# A nanobody interface with the phage gp6-like head-tail connector protein

Target, the phage gp6-like head-tail connector protein: MNEIIQDLLIDIPKASPNKLELLIKRAINQINNYLNKNFSESDSIKNFKYAIEQIVLDTYLYQQSKQYKDGIVRITEGERSIEYKSTSSTGRVIFTDEVKAMLPTPYVRLMG

Starting nanobody, numbered sequentially rather than by an antibody scheme: EVQLVESGGGLVQAGGSLRLSCVASGITISNHRMAWYRQPPGNERDWVATIFRGRTFYADSVKGRFTVSRDNAKNTLYLQMNSLEPEDTATYYCWDRYNQIWGQGTLVTVSS

Predicted starting complex, target first:
């Protein structure tokens, strides 16, 4: 946890460590959902550090944008290819194709 | 004044190679998350490659053919593109994630 917060503070030095920890936990939840497998916090950080950092960075920068402050949640329209179909509930993060390229192929939970 | 300027695009035959450059001015990019994106004609801007702290990540469509690198002394990001295919035809943009800045783009056309 502490190491990944320090890495992120290089990119976003004005962010609070408490805010970053919240976003890291949200990023881990999104990755677990995408992979169809529940990794622990320590295993997630160990295995997916760069993906977690990218999600947190993208989400923090989006939350500082005028679009987010005006209540708009579709940041993929008119700027760049960020995944439009990300969750819209509490705990929402930016989850892009760039991040998916940092992750393994999702595990199959249904069908053989 | 922060600015990114891409160059090195042009017309090339399938199977050929090009090296794109992105020169940064007004900032030092050595520690930034830098990326290449491309926009094929009539399509959305797609992620191509990312470099951060000596780690590189690639879209599946370019993996093994493209190499992103950085020259800190020249404050320049590179994209070496080998084994070019017609599907690689696009305007290529560099992106500084920290500053949220795009370059102007450089056009790459791959003829069959």
């Amino acid at each position: 946890m502490n190491e990944i917060i320090q890495d992120l503070l290089i990119d976003i030095p004005k962010a609070s460590p408490n805010k970053l920890e919240l976003l890291i936990k949200r990023a881990i939840n999104q990755i677990n959902n995408y992979l169809n497998k529940n990794f622990s916090e320590s295993d997630s950080i160990k295995n997916f550090k760069y993906a977690i950092e990218q999600i947190v960075l993208d989400t923090y920068l989006y939350q500082q944008s005028k679009q987010y402050k005006d209540g708009i949640v579709r940041i993929t329209e008119g700027e760049r290819s960020i995944e439009y179909k990300s969750t819209s509930s509490t705990g929402r993060v930016i989850f892009t194709d760039e991040v998916k390229a940092m992750l393994p192929t999702p595990y199959v939970r249904l069908m053989g | 004044e922060v600015q990114l300027v891409e160059s090195g695009g042009g017309l090339v035959q399938a199977g050929g190679s090009l090296r794109l450059s992105c020169v940064a001015s007004g900032i030092t990019i050595s520690n930034h998350r830098m990326a290449w994106y491309r926009q094929p004609p009539g399509n959305e801007r797609d992620w191509v490659a990312t470099i951060f702290r000596g780690r590189t990540f690639y879209a599946d469509s370019v993996k093994g053919r493209f190499t992103v690198s950085r020259d800190n002394a020249k404050n320049t990001l590179y994209l070496q593109m080998n084994s070019l295919e017609p599907e690689d035809t696009a305007t290529y943009y560099c992106w500084d994630r920290y500053n949220q800045i795009w370059g102007q783009g450089t056009l790459v056309t791959v003829s069959s």

All structures and effects on binding are computed rather than measured, and reflect how a structure prediction model judges the interface.

## The arginines and their neighbors

The first mutant, R33K in CDR1, is predicted to bind worse than the starting design, which remains the incumbent. Arg33 forms salt bridges with target Asp11 and Glu53 and lies against Leu57, whereas the lysine mutant cannot be placed reliably. Since the charge is conserved, arginine's reach and broad guanidinium group probably matter.

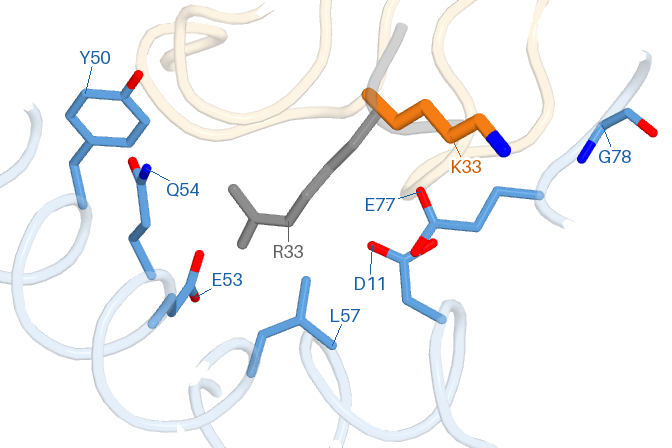
R33K, with the old side chain in gray, the new one in orange and target residues, including Asp11, Glu53 and Leu57, in blue. Throughout, dashed lines are the polar contacts of just the one model drawn; the text goes by what most predictions agree on, which may be fewer bonds.

With R97N in CDR3, predicted affinity decreases. Arg97 rests on target Gln54 and Leu57 while pairing with Asp58 and Glu98. The mutant has no dependable pose, but asparagine plausibly offers too little of either charge or nonpolar surface.

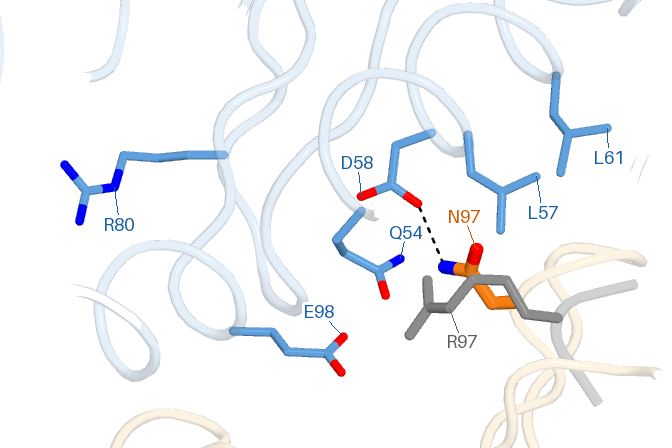
R97N among target Gln54, Leu57, Asp58 and Glu98.

The CDR2 mutant R55A/F57V gives a predicted loss. In the incumbent, Arg55 hydrogen-bonds to target Tyr50 and lies against it, while Phe57 contacts Tyr50 and Met102. The smaller side chains leave the docking uncertain, and their effects cannot be separated.

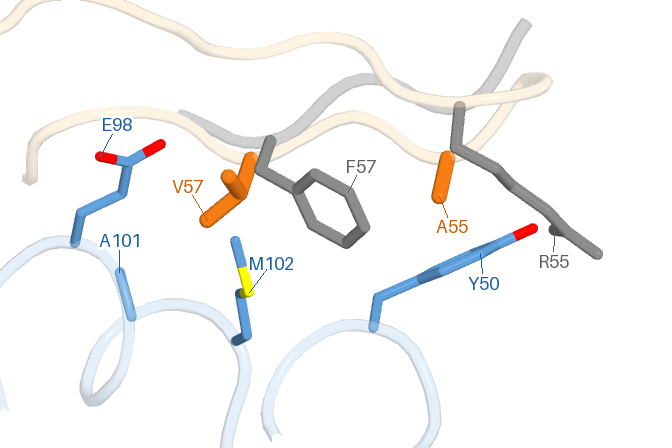
R55A/F57V near target Tyr50 and Met102.

G54E, also in CDR2, leaves predicted affinity about the same and is not kept. Gly54 has no consistent target partner, which may explain the tolerance, although the mutant's placement is too uncertain to show what glutamate does.

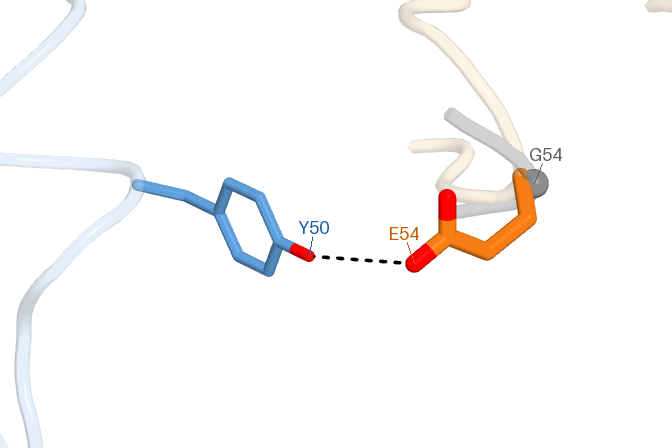
G54E beside target Tyr50.

R33Y/R55Q is predicted to bind worse. It removes the charge facing target Asp11 and Glu53 and shortens the side chain against target Tyr50. No reliable complex emerges, and either edit could be responsible.

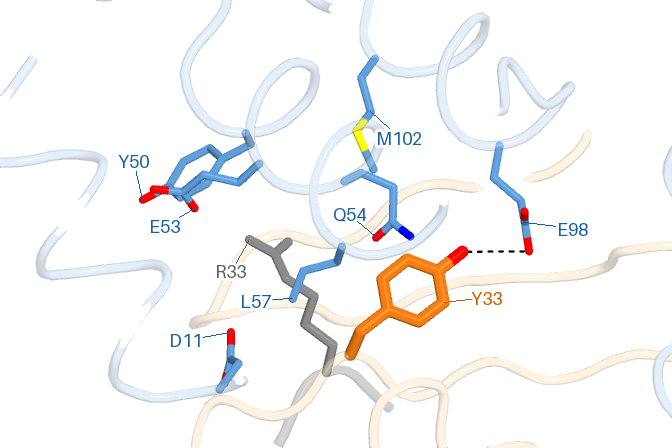
R33Y with target Asp11, Tyr50 and Glu53.

## The surface around target Asp11 and Glu53

F52V/Y98R, spanning CDR2 and CDR3, brings a large predicted gain and becomes the incumbent. Beforehand, binder Phe52 and Tyr98 lean on target Asp11. In the shifted pose, Val52 meets target Tyr50, and Arg98 contacts Asp11 while hydrogen-bonding to the backbone of target Ile10. Binder Arg53 gains a salt bridge to target Glu53 but approaches Lys49, and binder Arg55 loses its hydrogen bond to Tyr50. A cation may suit Asp11 better than aromatic rings do, though neither edit is tested alone.

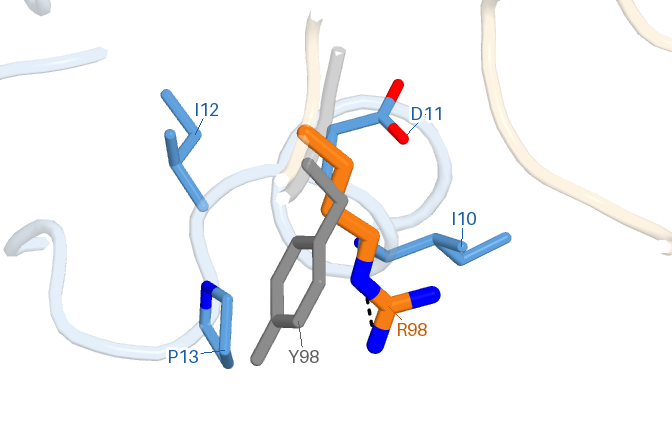
Y98R beside target Ile10 and Asp11.

Predicted affinity decreases sharply with R33W. The incumbent's Arg33 pairs with target Glu53 and hydrogen-bonds to Gln54, while the mutant finds no settled position. A bulky, neutral indole is presumably a poor match for these polar partners.

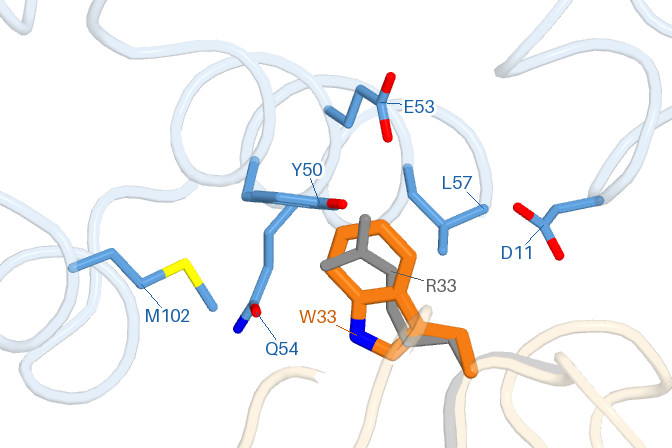
R33W among target Asp11, Glu53 and Gln54.

F57S/R97S produces a large predicted loss. Serine is too small to reproduce the packing of Phe57 on target Tyr50 and Met102, and lacks the charge that ties Arg97 to target Asp58 and Glu98. The resulting pose is unreliable, and each edit's share is unknown.

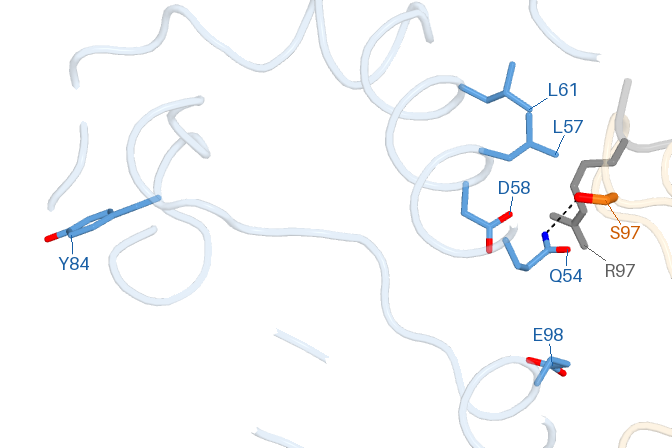
R97S with target Gln54, Asp58 and Glu98.

R53P/R97K is predicted to bind about as well as the incumbent, which stays. Lys97 preserves arginine's contacts with target Gln54, Asp58 and Glu98, suggesting that another long cation can serve. In CDR2, Pro53 only grazes target Tyr50, giving up the attraction to Glu53 along with the unfavorable approach to Lys49, changes that may cancel.

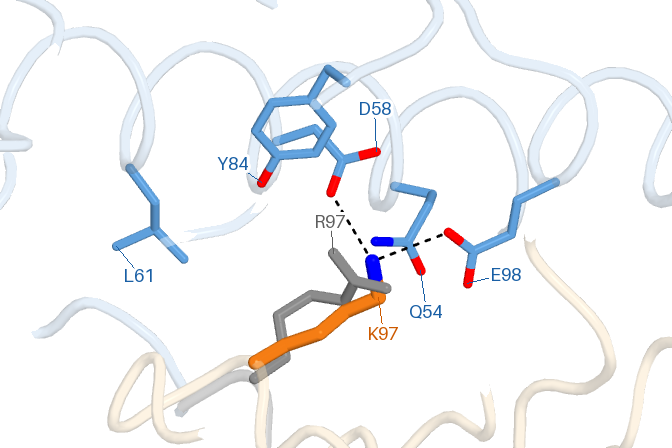
R97K near target Gln54, Asp58 and Glu98.

With R53F, predicted affinity increases, and the edit is carried forward. Arg53 contacts target Asp7 and pairs with Glu53, but sits near the positive Lys49; Phe53 merely brushes Asp7, Tyr50 and Glu53. Binder Arg98 exchanges its Ile10 hydrogen bond for a salt bridge with target Asp11, and framework Trp47 loses its hydrogen bond to target Glu98. Relief of repulsion and the new charge pairing seem likelier explanations than aromatic packing.

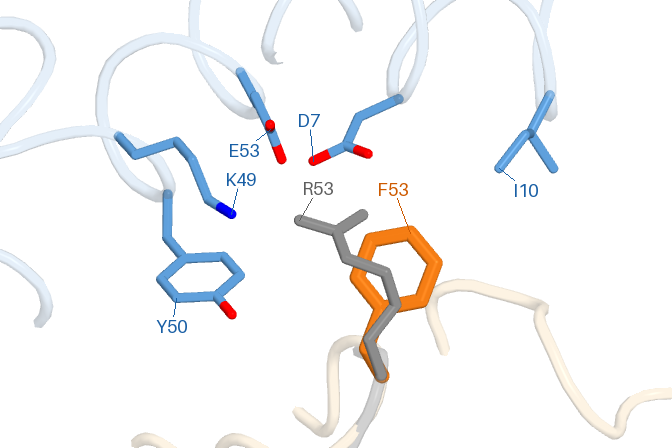
R53F among target Asp7, Lys49, Tyr50 and Glu53.

## The helical surface at target Tyr50, Leu57 and Glu98

R55A on its own is predicted to bind worse. Alanine still touches target Tyr50, as arginine does, but the pose moves. Binder Tyr37 and Trp95 leave target Ile82, and binder Glu44 loses its salt bridge to target Lys85. The local contact does not explain this movement.

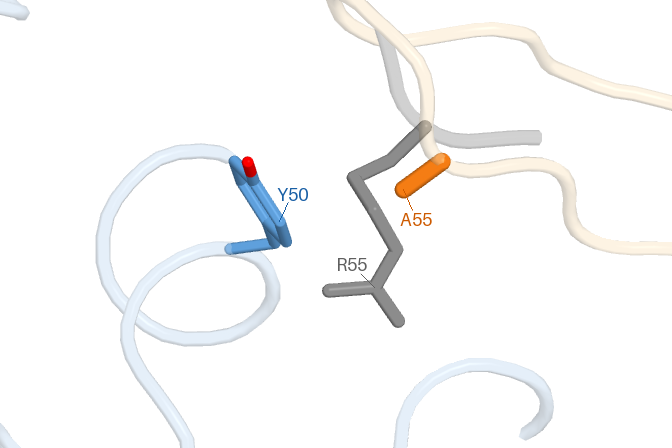
R55A beside target Tyr50.

For T50V/R97V, the predicted loss is large. The binder's Thr50, in CDR2, hydrogen-bonds to target Glu98, and Arg97 pairs with that same carboxylate and with Asp58. Valine can make neither kind of bond, and the mutant docks without confidence, but neither edit can be singled out.

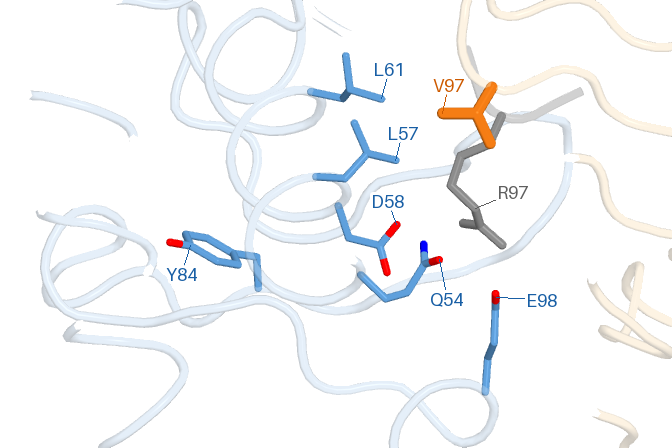
R97V with target Leu57, Asp58 and Glu98.

R97L is predicted to bind better and becomes the incumbent. Arginine's salt bridges to target Asp58 and Glu98 give way to leucine packing against Asp11, Leu57 and Leu61. As the pose shifts, contacts with target Ile82 and Lys85 disappear, binder Tyr37 hydrogen-bonds to target Lys69, and binder Trp95 meets target Tyr68. Covering the nonpolar leucines, together with these loop contacts, apparently outweighs the lost charge pairing.

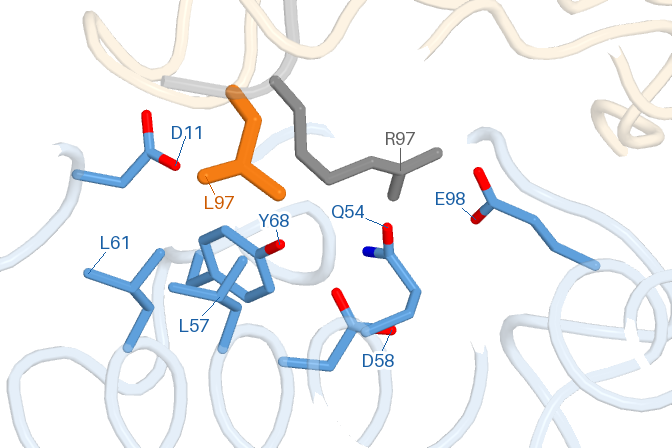
R97L among target Asp11, Leu57, Asp58 and Leu61.

Predicted affinity decreases steeply for R55S/F57L. Binder Arg55 and Phe57 cover target Tyr50, with Phe57 also reaching Met102, whereas the mutant has no trustworthy placement. Reduced coverage of this patch is a plausible cause, though the edits are confounded.

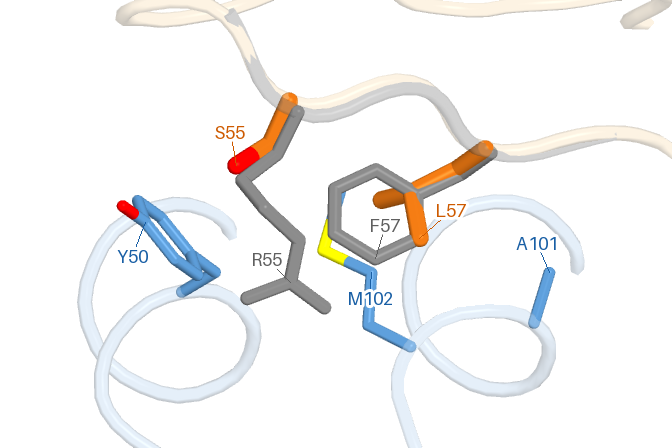
R55S/F57L, superimposed on the incumbent's pose, with target Tyr50, Ala101 and Met102.

## The target's Tyr68 loop and the adjoining helices

The CDR3 mutant W95K/R98S is predicted to bind far worse. Trp95 lies against target Tyr68 and Lys69, while Lys95 pairs with target Glu77 in an altered pose. Ser98 replaces the salt bridge to target Asp11 with a hydrogen bond. Binder Tyr37 and Thr50 also lose their hydrogen bonds to target Lys69 and Glu98, respectively. The new polar contacts seem insufficient compensation, whichever edit dominates.

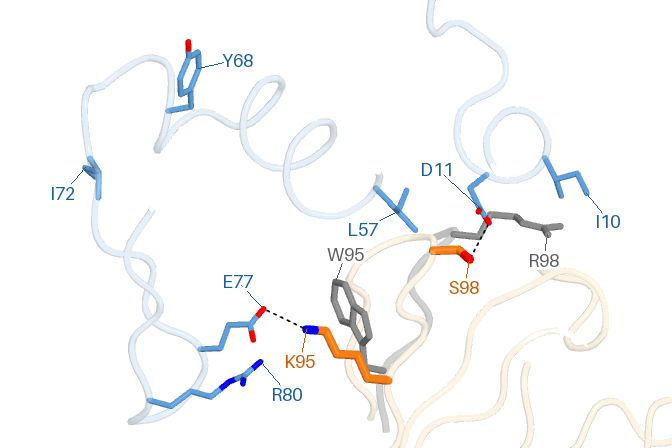
W95K/R98S with target Asp11, Tyr68 and Glu77.

R55G makes essentially no difference to predicted affinity and is not adopted. Glycine retains little of arginine's contact with target Tyr50, but the backbone of binder Phe53 now hydrogen-bonds to that tyrosine. Binder Arg33 trades its Asp11 salt bridge for a hydrogen bond to target Gln54. Glycine's flexibility may allow compensation unavailable to alanine, although R55A is tested on a different incumbent.

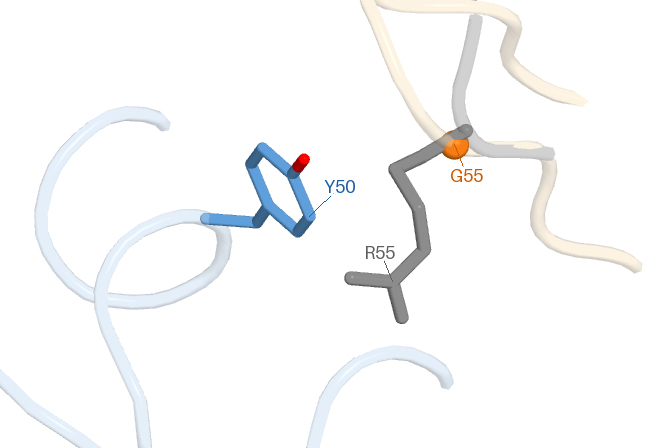
R55G beside target Tyr50.

A large predicted loss follows R33L. Leucine cannot reproduce the salt bridges from Arg33 to target Asp11 and Glu53, and no convincing pose is found. Together with the lysine, tyrosine and tryptophan mutants, this suggests that the site needs arginine's shape as well as its charge.

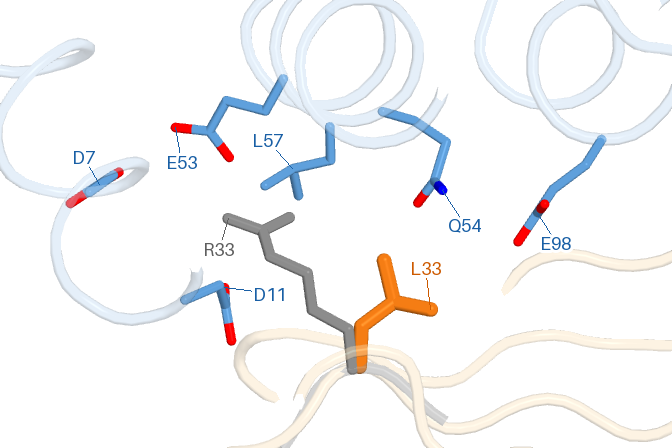
R33L, overlaid on the incumbent's pose, with target Asp11, Glu53 and Leu57.

F57Y is predicted to bind much worse. Phe57 touches target Tyr50 and Met102, whereas Tyr57 touches Ala101 and Met102. The nanobody shifts, separating its Tyr37 from target Lys69 and its Trp95 from Tyr68. The added hydroxyl may be hard to accommodate in this largely nonpolar site.

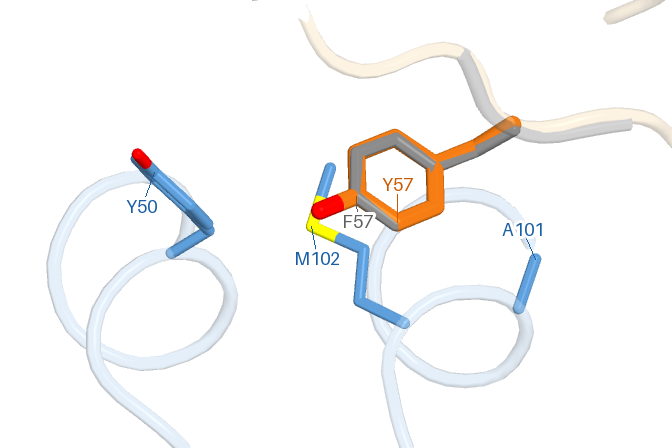
F57Y near target Tyr50, Ala101 and Met102.

With L97Q, predicted affinity decreases greatly. Glutamine keeps leucine's contacts with target Leu57 and Leu61 and adds hydrogen bonds to Gln54 and Asp58, yet the pose moves and the same Lys69 and Tyr68 contacts are lost. An amide is costly to remove from water, and its new bonds probably fail to repay that cost beside the target leucines.

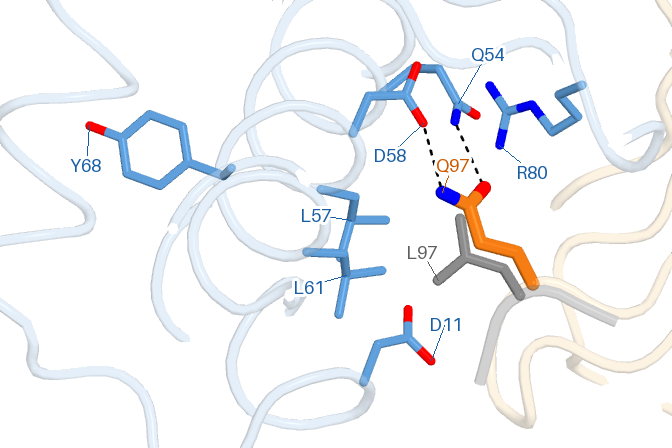
L97Q among target Gln54, Leu57, Asp58 and Leu61.

## The interface as a whole

The best design carries F52V/R53F/R97L/Y98R and is predicted to bind far better than the starting nanobody, with a confidently modelled interface.

Its sequence is: EVQLVESGGGLVQAGGSLRLSCVASGITISNHRMAWYRQPPGNERDWVATIVFGRTFYADSVKGRFTVSRDNAKNTLYLQMNSLEPEDTATYYCWDLRNQIWGQGTLVTVSS

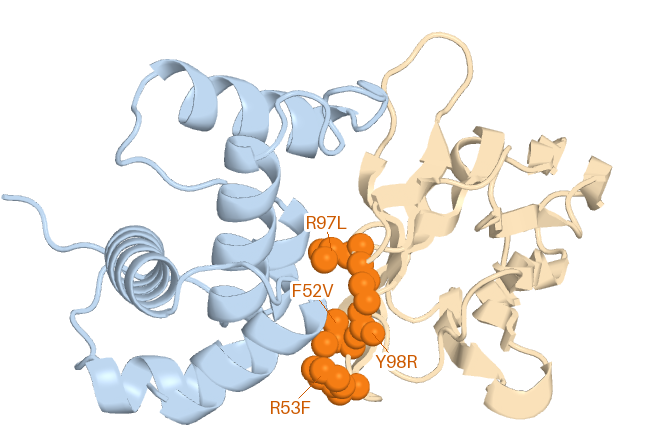
The final complex, with the target in pale blue, the binder in pale orange and side chains that differ from the start as orange spheres.

The predictions favor arginine at binder position 33, facing target Asp11 and Glu53, phenylalanine at 57, against Tyr50 and Met102, and leucine at 97, against Leu57 and Leu61. Binder Val52 and Arg98 are favored as a pair, meeting target Tyr50 and Asp11, and position 53 does better with phenylalanine than with arginine near target Lys49. Around this core, binder Trp47 and Thr50 hold target Glu98, while binder Tyr37, Arg45, Trp95, Gln100 and Trp102 engage the loop bearing Tyr68, Lys69 and Ile72, although no edit isolates these contributions.

The predictions argue against replacing binder Arg33, even with lysine, adding a hydroxyl at 57, or placing a neutral polar side chain at 97. Mutants that shrink residue 57 also lose, always alongside another edit. Glutamate at 54 and glycine at 55 appear tolerated, but alanine at 55 is disfavored. Overall, the modelled target prefers positive charge directed at Asp11 and Glu53, with well-fitting nonpolar side chains over the neighboring helical surface.